Engineer: The target is 7,8-dihydroneopterin aldolase from a Gammaproteobacteria bacterium, and the design is a 72-residue minibinder.

Target: MDKIFLKNLEVETVIGIWEWEKRLPQKVVFDLELSTDIKVAADSDSIDDALDYKAVAKRIKAIVADHQFELIETLAETIAQTILNEFDVSWLKLKVSKPFAIRDSENVGLIIERTKQEA

Starting design: GPESAWNIYRRMRRIFKQFEAGGDDEDIIESLRYVVKGLRERGFNREIIREFLEHMADDDDFNEYIEEALNQ

Co-folded model of the target and the binder:
Amino acid sequence: MDKIFLKNLEVETVIGIWEWEKRLPQKVVFDLELSTDIKVAADSDSIDDALDYKAVAKRIKAIVADHQFELIETLAETIAQTILNEFDVSWLKLKVSKPFAIRDSENVGLIIERTKQEA
Amino acid sequence: GPESAWNIYRRMRRIFKQFEAGGDDEDIIESLRYVVKGLRERGFNREIIREFLEHMADDDDFNEYIEEALNQ
Repeated sequence: MDKIFLKNLEVETVIGIWEWEKRLPQKVVFDLELSTDIKVAADSDSIDDALDYKAVAKRIKAIVADHQFELIETLAETIAQTILNEFDVSWLKLKVSKPFAIRDSENVGLIIERTKQEA
Repeated sequence: GPESAWNIYRRMRRIFKQFEAGGDDEDIIESLRYVVKGLRERGFNREIIREFLEHMADDDDFNEYIEEALNQ
């Protein structure tokens, strides 16, 4: 399975249940793998035949900007379902990380894997 | 405008490393006062600042530094 990836996409957003979390934005980090078939684009050498990973990144930023999530679980599922529904992507793997959430840890987060047929 | 929230979190991480290394009490308190000042400039009151600092530290041994930094 060919994949396109976005590594370390950083977005500042309000997320969490505590009063300080609602007022002090946190940096949330996304790592994403998306199914794609690179052969069509490789054969034509045409950007029109490639997955628009820039649009995917912009869509993730828009989701985060348009909603104030309390849980990273909800944020992750919303991103996954949005990407599967709006892009020609049948499978994705998404990691959502919060730096500084645990003292002495670089980050903590979750990893989900979703397919369009299982959504 | 106010310093980015990312820089506030980075300063806290540096403060914790200083504390874990047995750093000077007055240096730790002064570093915390800088963070407290930045949060006050963002409109945070004392109670919310304490909530943040206590949550980030999660360490009763650190609470004395927090109270000193809040008192100026």

How does it sit?

Analyst: Its first and third helices do most of the work. Binder Tyr9, Phe44 and Phe52 gather around target Trp20 and Leu24, binder Trp6 and Arg13 lie against target Phe100, and binder Glu20 and Asp59 form salt bridges with target Arg103. All structures and binding effects here are computed, with nothing measured in a lab.

Engineer: What does binder Trp6 to Thr do, in the first helix?

Analyst: It is predicted to strengthen binding greatly. Trp6 leans on target Lys27 and Phe100. Threonine gives up Lys27, keeps Phe100 and hydrogen-bonds to target Glu12 through both side chain and backbone. A small polar residue seems to suit the spot beside that carboxylate. This mutant becomes the working design.

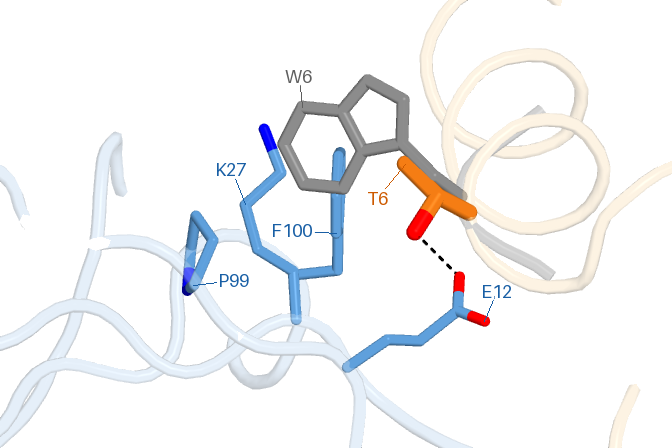
Binder Trp6 to Thr beside target Glu12, Lys27 and Phe100, with the old side chain gray, the new one orange and target residues blue. The close-ups each come from a single predicted structure, whose polar contacts are dashed; the text counts only contacts that most of the models share.

Engineer: And Glu20 to Arg, Leu39 to Met and Ile48 to Lys, one in each helix?

Analyst: Predicted binding weakens sharply. Arg20 pairs with target Asp104 but now faces the positive Arg103, trading one repulsion for another. Met39 hardly reaches target Leu24, and Lys48 loses target Trp20. Thinner hydrophobic cover may be the cost.

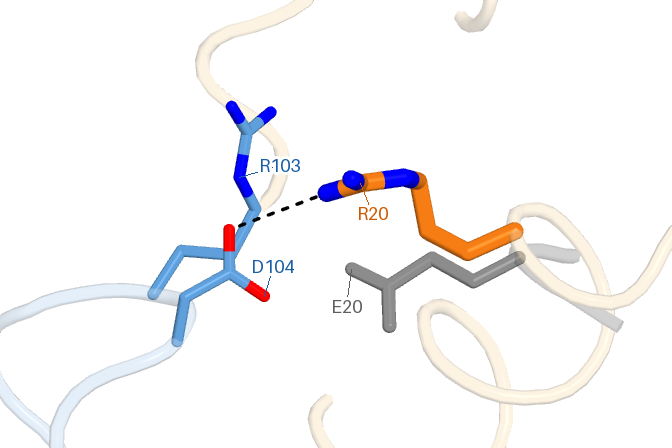
Binder Glu20 to Arg, with target Arg103 and Asp104.

Engineer: What about Ala5 to Tyr and Arg10 to Glu in the first helix, with Arg42 to Tyr in the loop after the second?

Analyst: Predicted binding stays about level, so the working design stands. Tyr5 adds a backbone hydrogen bond to target Glu12, and Glu10 removes a repulsion with target Lys27. However, binder positions 8, 39 and 42 all lose target Leu24, which may cancel those gains.

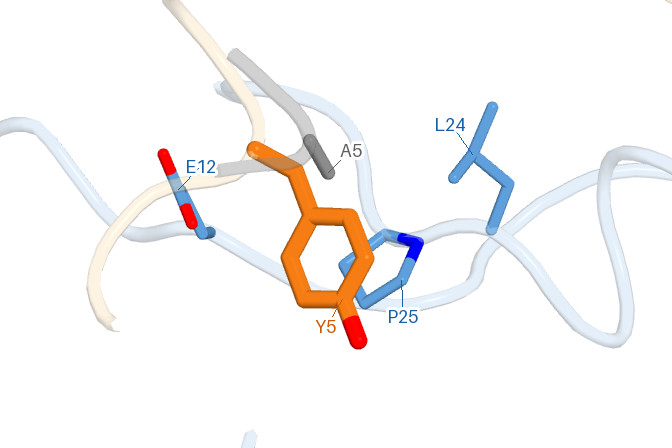
Binder Ala5 to Tyr, with target Glu12, Leu24 and Pro25.

Engineer: Take Ile8 to Glu and Phe19 to Leu in the first helix, plus Met56 to Ile in the third.

Analyst: They are predicted to weaken binding severely, and the binder has no reliable placement. Ile8 normally rests on target Leu24, while Phe19 and Met56 only graze the target. A charge beside Leu24 is a plausible cause, though the mutations can't be separated.

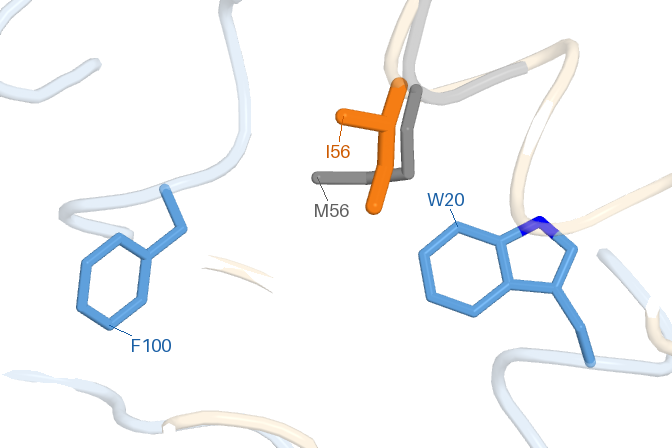
Binder Met56 to Ile, with target Trp20 and Phe100.

Engineer: How about Ala5 to Leu, with Glu51 to Lys and His55 to Arg in the third helix?

Analyst: Binding is expected to weaken drastically, with no trustworthy complex to inspect. Ala5 ordinarily meets target Leu24 and Pro25, Glu51 meets target Trp20, and His55 meets Trp18 and Trp20. Two long cations may fit poorly by those rings, but Leu5 could also contribute.

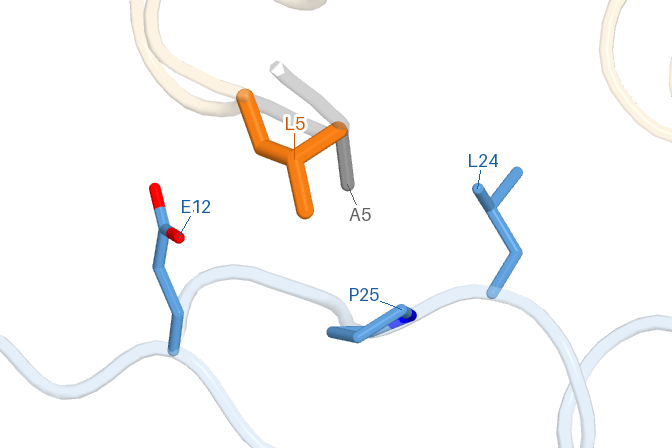
Binder Ala5 to Leu, with target Glu12, Leu24 and Pro25.

Engineer: And Phe52 to Trp alone, in the third helix?

Analyst: That is predicted to weaken binding. Either ring touches target Trp20 and Leu24, but with tryptophan, binder Ile8 loses Leu24 and binder Tyr9 loses Trp20 and its hydrogen bond to Leu24's backbone. Despite new contacts elsewhere, the larger ring seems to crowd its neighbours off this patch.

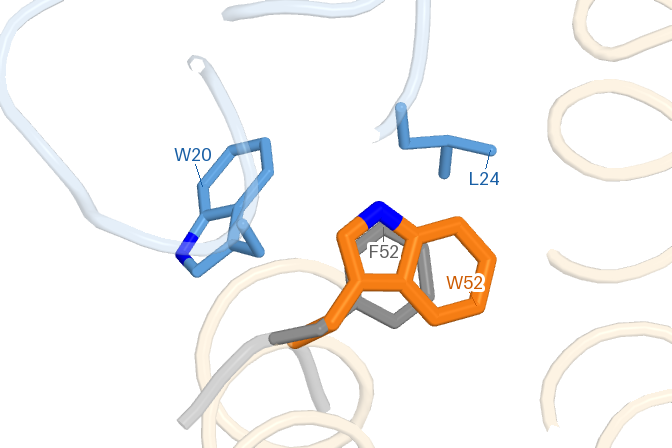
Binder Phe52 to Trp, with target Trp20 and Leu24.

Engineer: What happens with Phe44 to Arg, in the loop before the third helix?

Analyst: The prediction is much weaker binding. Phe44 nestles against target Trp20, Arg23 and Leu24, whereas arginine offers only a hydrogen bond to Arg23's backbone. Binder Tyr9 and Ile48 also lose Trp20, suggesting that a hydrophobic residue here holds the cluster together.

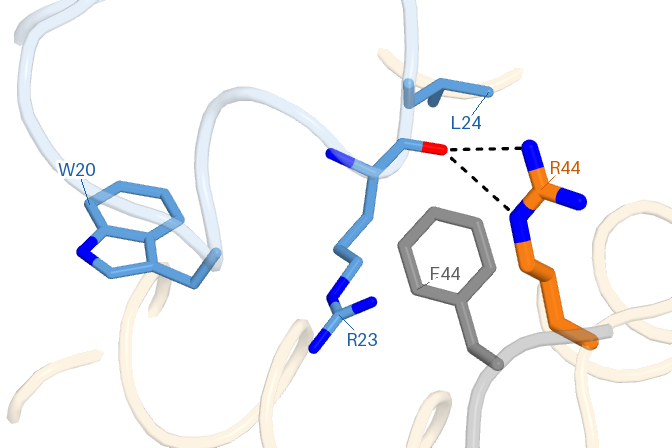
Binder Phe44 to Arg, with target Trp20, Arg23 and Leu24.

Engineer: Consider Tyr9 to Phe in the first helix, with Glu41 to Pro and Arg42 to Tyr in that loop.

Analyst: Together they are predicted to strengthen binding, and all three enter the working design. Phe9 loses the hydrogen bond to target Leu24's backbone but keeps Trp20, Leu24, Gln26 and Phe100. Tyr42 covers target Pro25 as well as Leu24. Pro41 makes no lasting contact, though it might stiffen the loop. No single mutation can be credited.

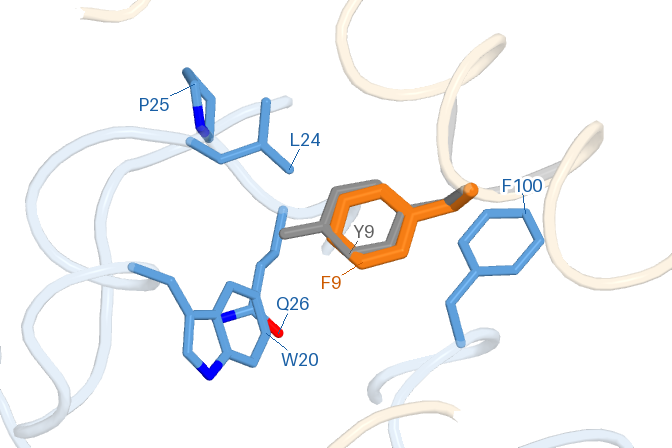
Binder Tyr9 to Phe, with target Trp20, Leu24, Pro25, Gln26 and Phe100.

Engineer: What about Phe9 to Tyr, together with Phe44 to Met and Ile48 to Val?

Analyst: Modelled binding is essentially unchanged, and none is kept. Tyr9 gains a hydrogen bond to target Pro25's backbone, while Met44 loses target Leu24 and Val48 loses target Arg23. Both still touch target Trp20, which may be why they are tolerated.

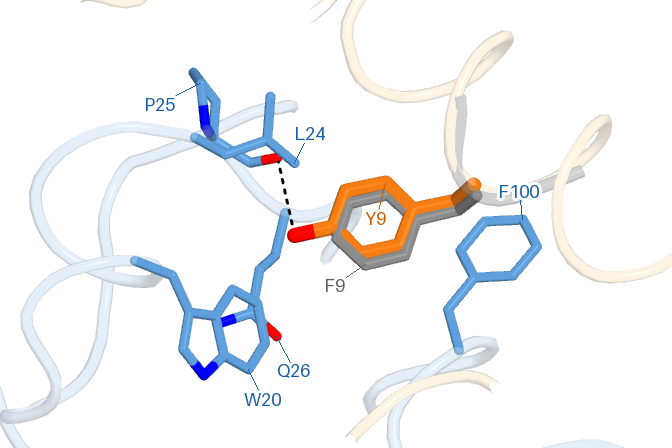
Binder Phe9 to Tyr, with target Trp20, Leu24, Pro25, Gln26 and Phe100.

Engineer: And Phe9 to Leu, Ile48 to Met and Phe52 to Trp?

Analyst: These are predicted to weaken binding substantially. Leu9 keeps target Gln26 and Phe100 but no longer reaches Trp20 or Leu24, and Met48 also loses Trp20. Trp52 retains its contacts, but was unfavourable alone. Position 9 probably needs an aromatic ring to span the site.

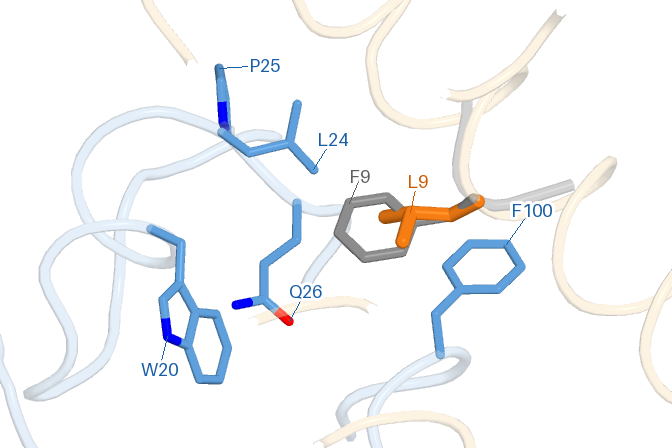
Binder Phe9 to Leu, with target Trp20, Leu24, Pro25, Gln26 and Phe100.

Engineer: How do Arg10 to Lys and Phe16 to Trp in the first helix fare, with Asp59 to Glu after the third?

Analyst: They make little difference to predicted binding and aren't carried forward. Lys10 keeps target Phe100 while escaping the repulsion from Lys27. Trp16 lies on target Arg103 as phenylalanine does, but binder positions 20 and 59 lose their salt bridges to it.

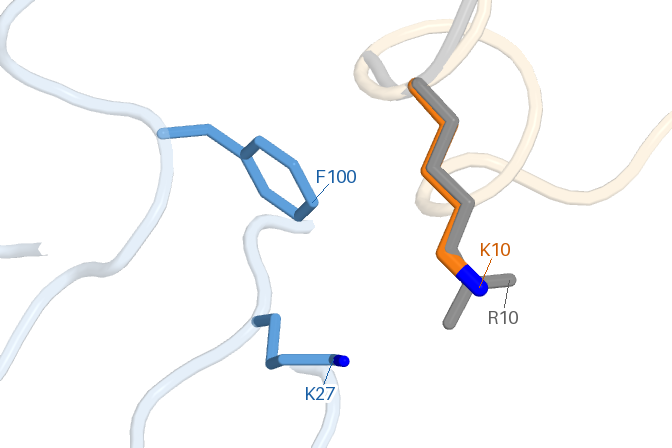
Binder Arg10 to Lys, with target Lys27 and Phe100.

Engineer: What does Ala5 to Trp do by itself?

Analyst: It is predicted to weaken binding dramatically, leaving the binder's position uncertain. Alanine tucks against target Leu24 and Pro25, where an indole may not fit. Tyrosine was tolerated in an earlier combination, so this is no simple ban on large residues.

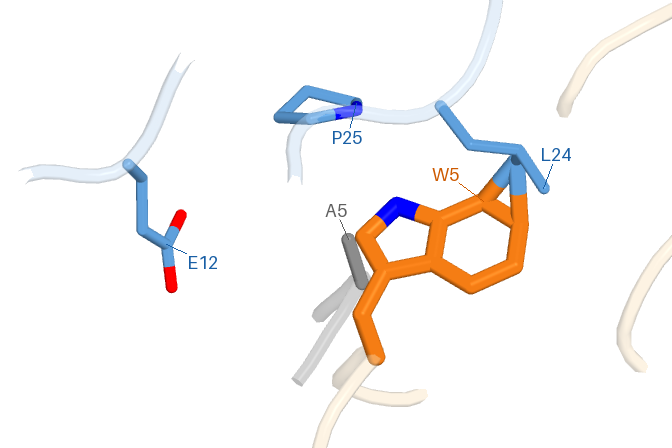
Binder Ala5 to Trp, with target Glu12, Leu24 and Pro25.

Engineer: Suppose we take Thr6 to Arg, Ile48 to Glu and Glu51 to Val.

Analyst: Expected binding weakens a great deal. Arg6 only brushes target Glu12, losing threonine's hydrogen bonds and its contact with target Phe100. Glu48 forms a salt bridge with target Arg23 but leaves Trp20. Val51 gives up target Trp18, Trp20 and the hydrogen bonds to the backbone of Glu19 and Trp20. The new charge pair apparently can't repay those losses.

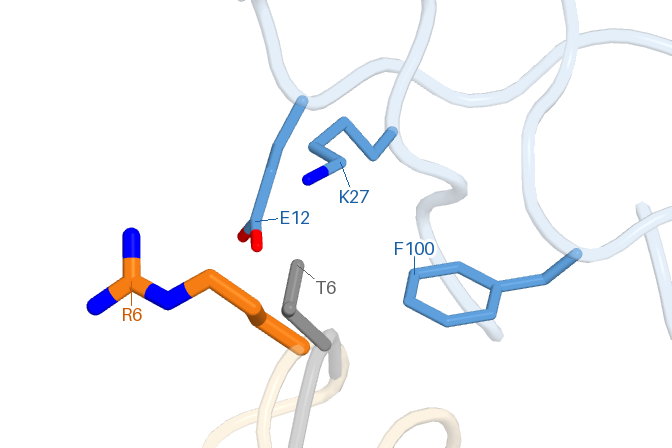
Binder Thr6 to Arg, with target Glu12, Lys27 and Phe100.

Engineer: And Ala5 to Pro, Arg10 to Leu and His55 to Gln?

Analyst: This mutant is predicted to strengthen binding and becomes the working design. Pro5 adds target Glu12 to its contacts with Leu24 and Pro25, and proline often suits a helix's first turn. Leu10 keeps target Phe100 without repelling Lys27. Where histidine rests against target Trp20, Gln55 hydrogen-bonds to it and also touches Trp18. Any of these may help, even as both salt bridges to target Arg103 disappear.

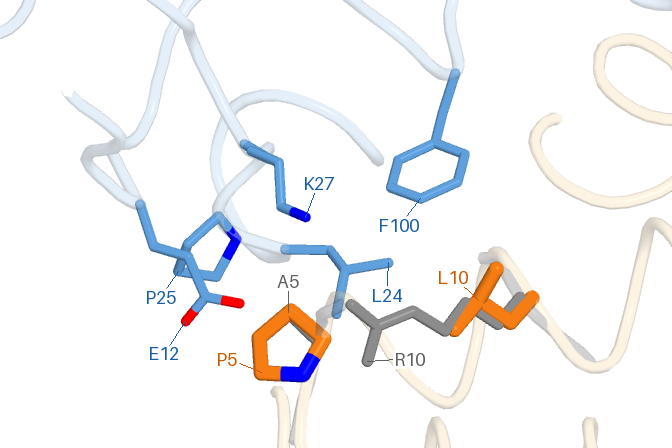
Binder Ala5 to Pro and Arg10 to Leu, with target Glu12, Leu24, Pro25, Lys27 and Phe100.

Engineer: What about Phe16 to Trp on its own?

Analyst: No real change in binding is predicted, so Phe16 stays. Both rings lie against target Arg103, and the larger finds no additional partner.

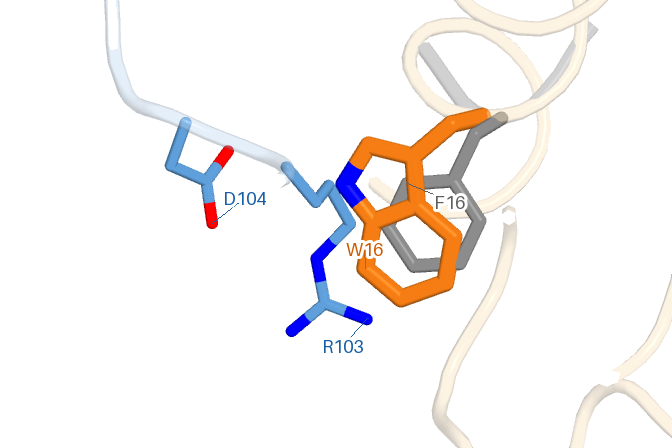
Binder Phe16 to Trp, with target Arg103 and Asp104.

Engineer: And Asp59 to Glu alone?

Analyst: Predicted binding holds about steady, and Asp59 stays. Aspartate only skims target Arg103, while the longer glutamate forms a salt bridge, and binder Glu20 regains its own. However, binder Arg13 loses a hydrogen bond to target Ile102, and binder Asp58 loses one to Arg103, perhaps evening things out.

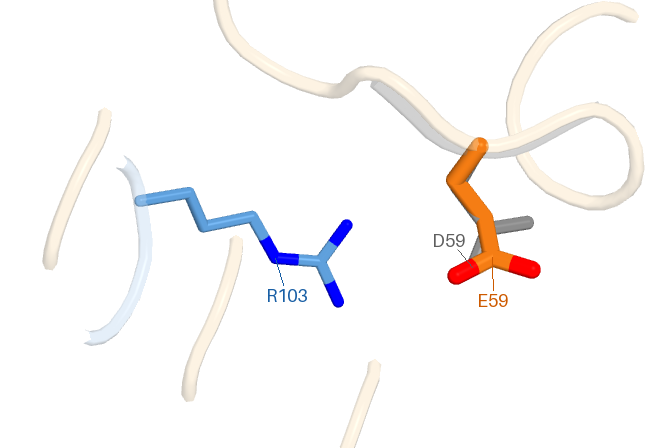
Binder Asp59 to Glu, with target Arg103.

Engineer: Which design comes out best overall?

Analyst: The one carrying Ala5 to Pro, Trp6 to Thr, Tyr9 to Phe, Arg10 to Leu, Glu41 to Pro, Arg42 to Tyr and His55 to Gln. It is predicted to bind far more strongly than the start, with a confidently modelled interface.

Final design: GPESPTNIFLRMRRIFKQFEAGGDDEDIIESLRYVVKGLRPYGFNREIIREFLEQMADDDDFNEYIEEALNQ

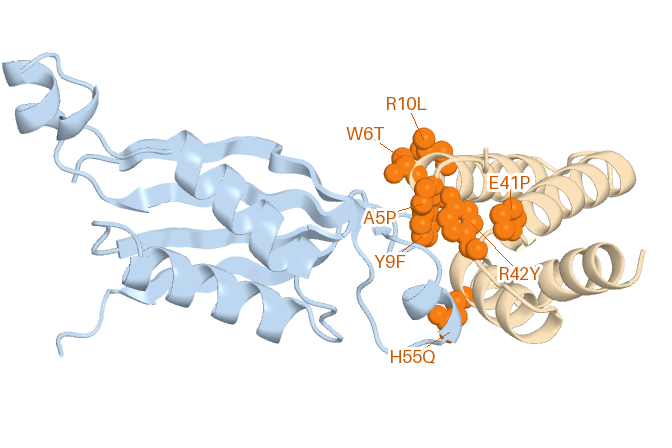
The whole final complex, with the target pale blue, the binder pale orange and side chains that differ from the start as orange spheres.

Engineer: So what does this target want from a binder?

Analyst: The predictions favour close hydrophobic cover of target Trp20 and Leu24: an aromatic at binder position 9, phenylalanine at 52, and nonpolar residues at 44 and 48, supported by Ile8, Leu39 and Tyr42. They favour threonine at 6 for hydrogen bonding to target Glu12, with compact alanine or proline at 5. In the best model, binder Leu10 meets target Phe100, binder Glu51 and Gln55 hydrogen-bond around target Trp20, and binder Arg13, never varied, bonds to the backbone of target Pro99, Ile102 and Ser105.

They disfavour tryptophan at 5 or 52 and arginine at 44. Charges at 8 or 48 and replacing Glu51 also look risky, though that evidence comes only from combined mutations. Salt bridges to target Arg103 appear dispensable, and not worth any loss of contact around Trp20 and Leu24.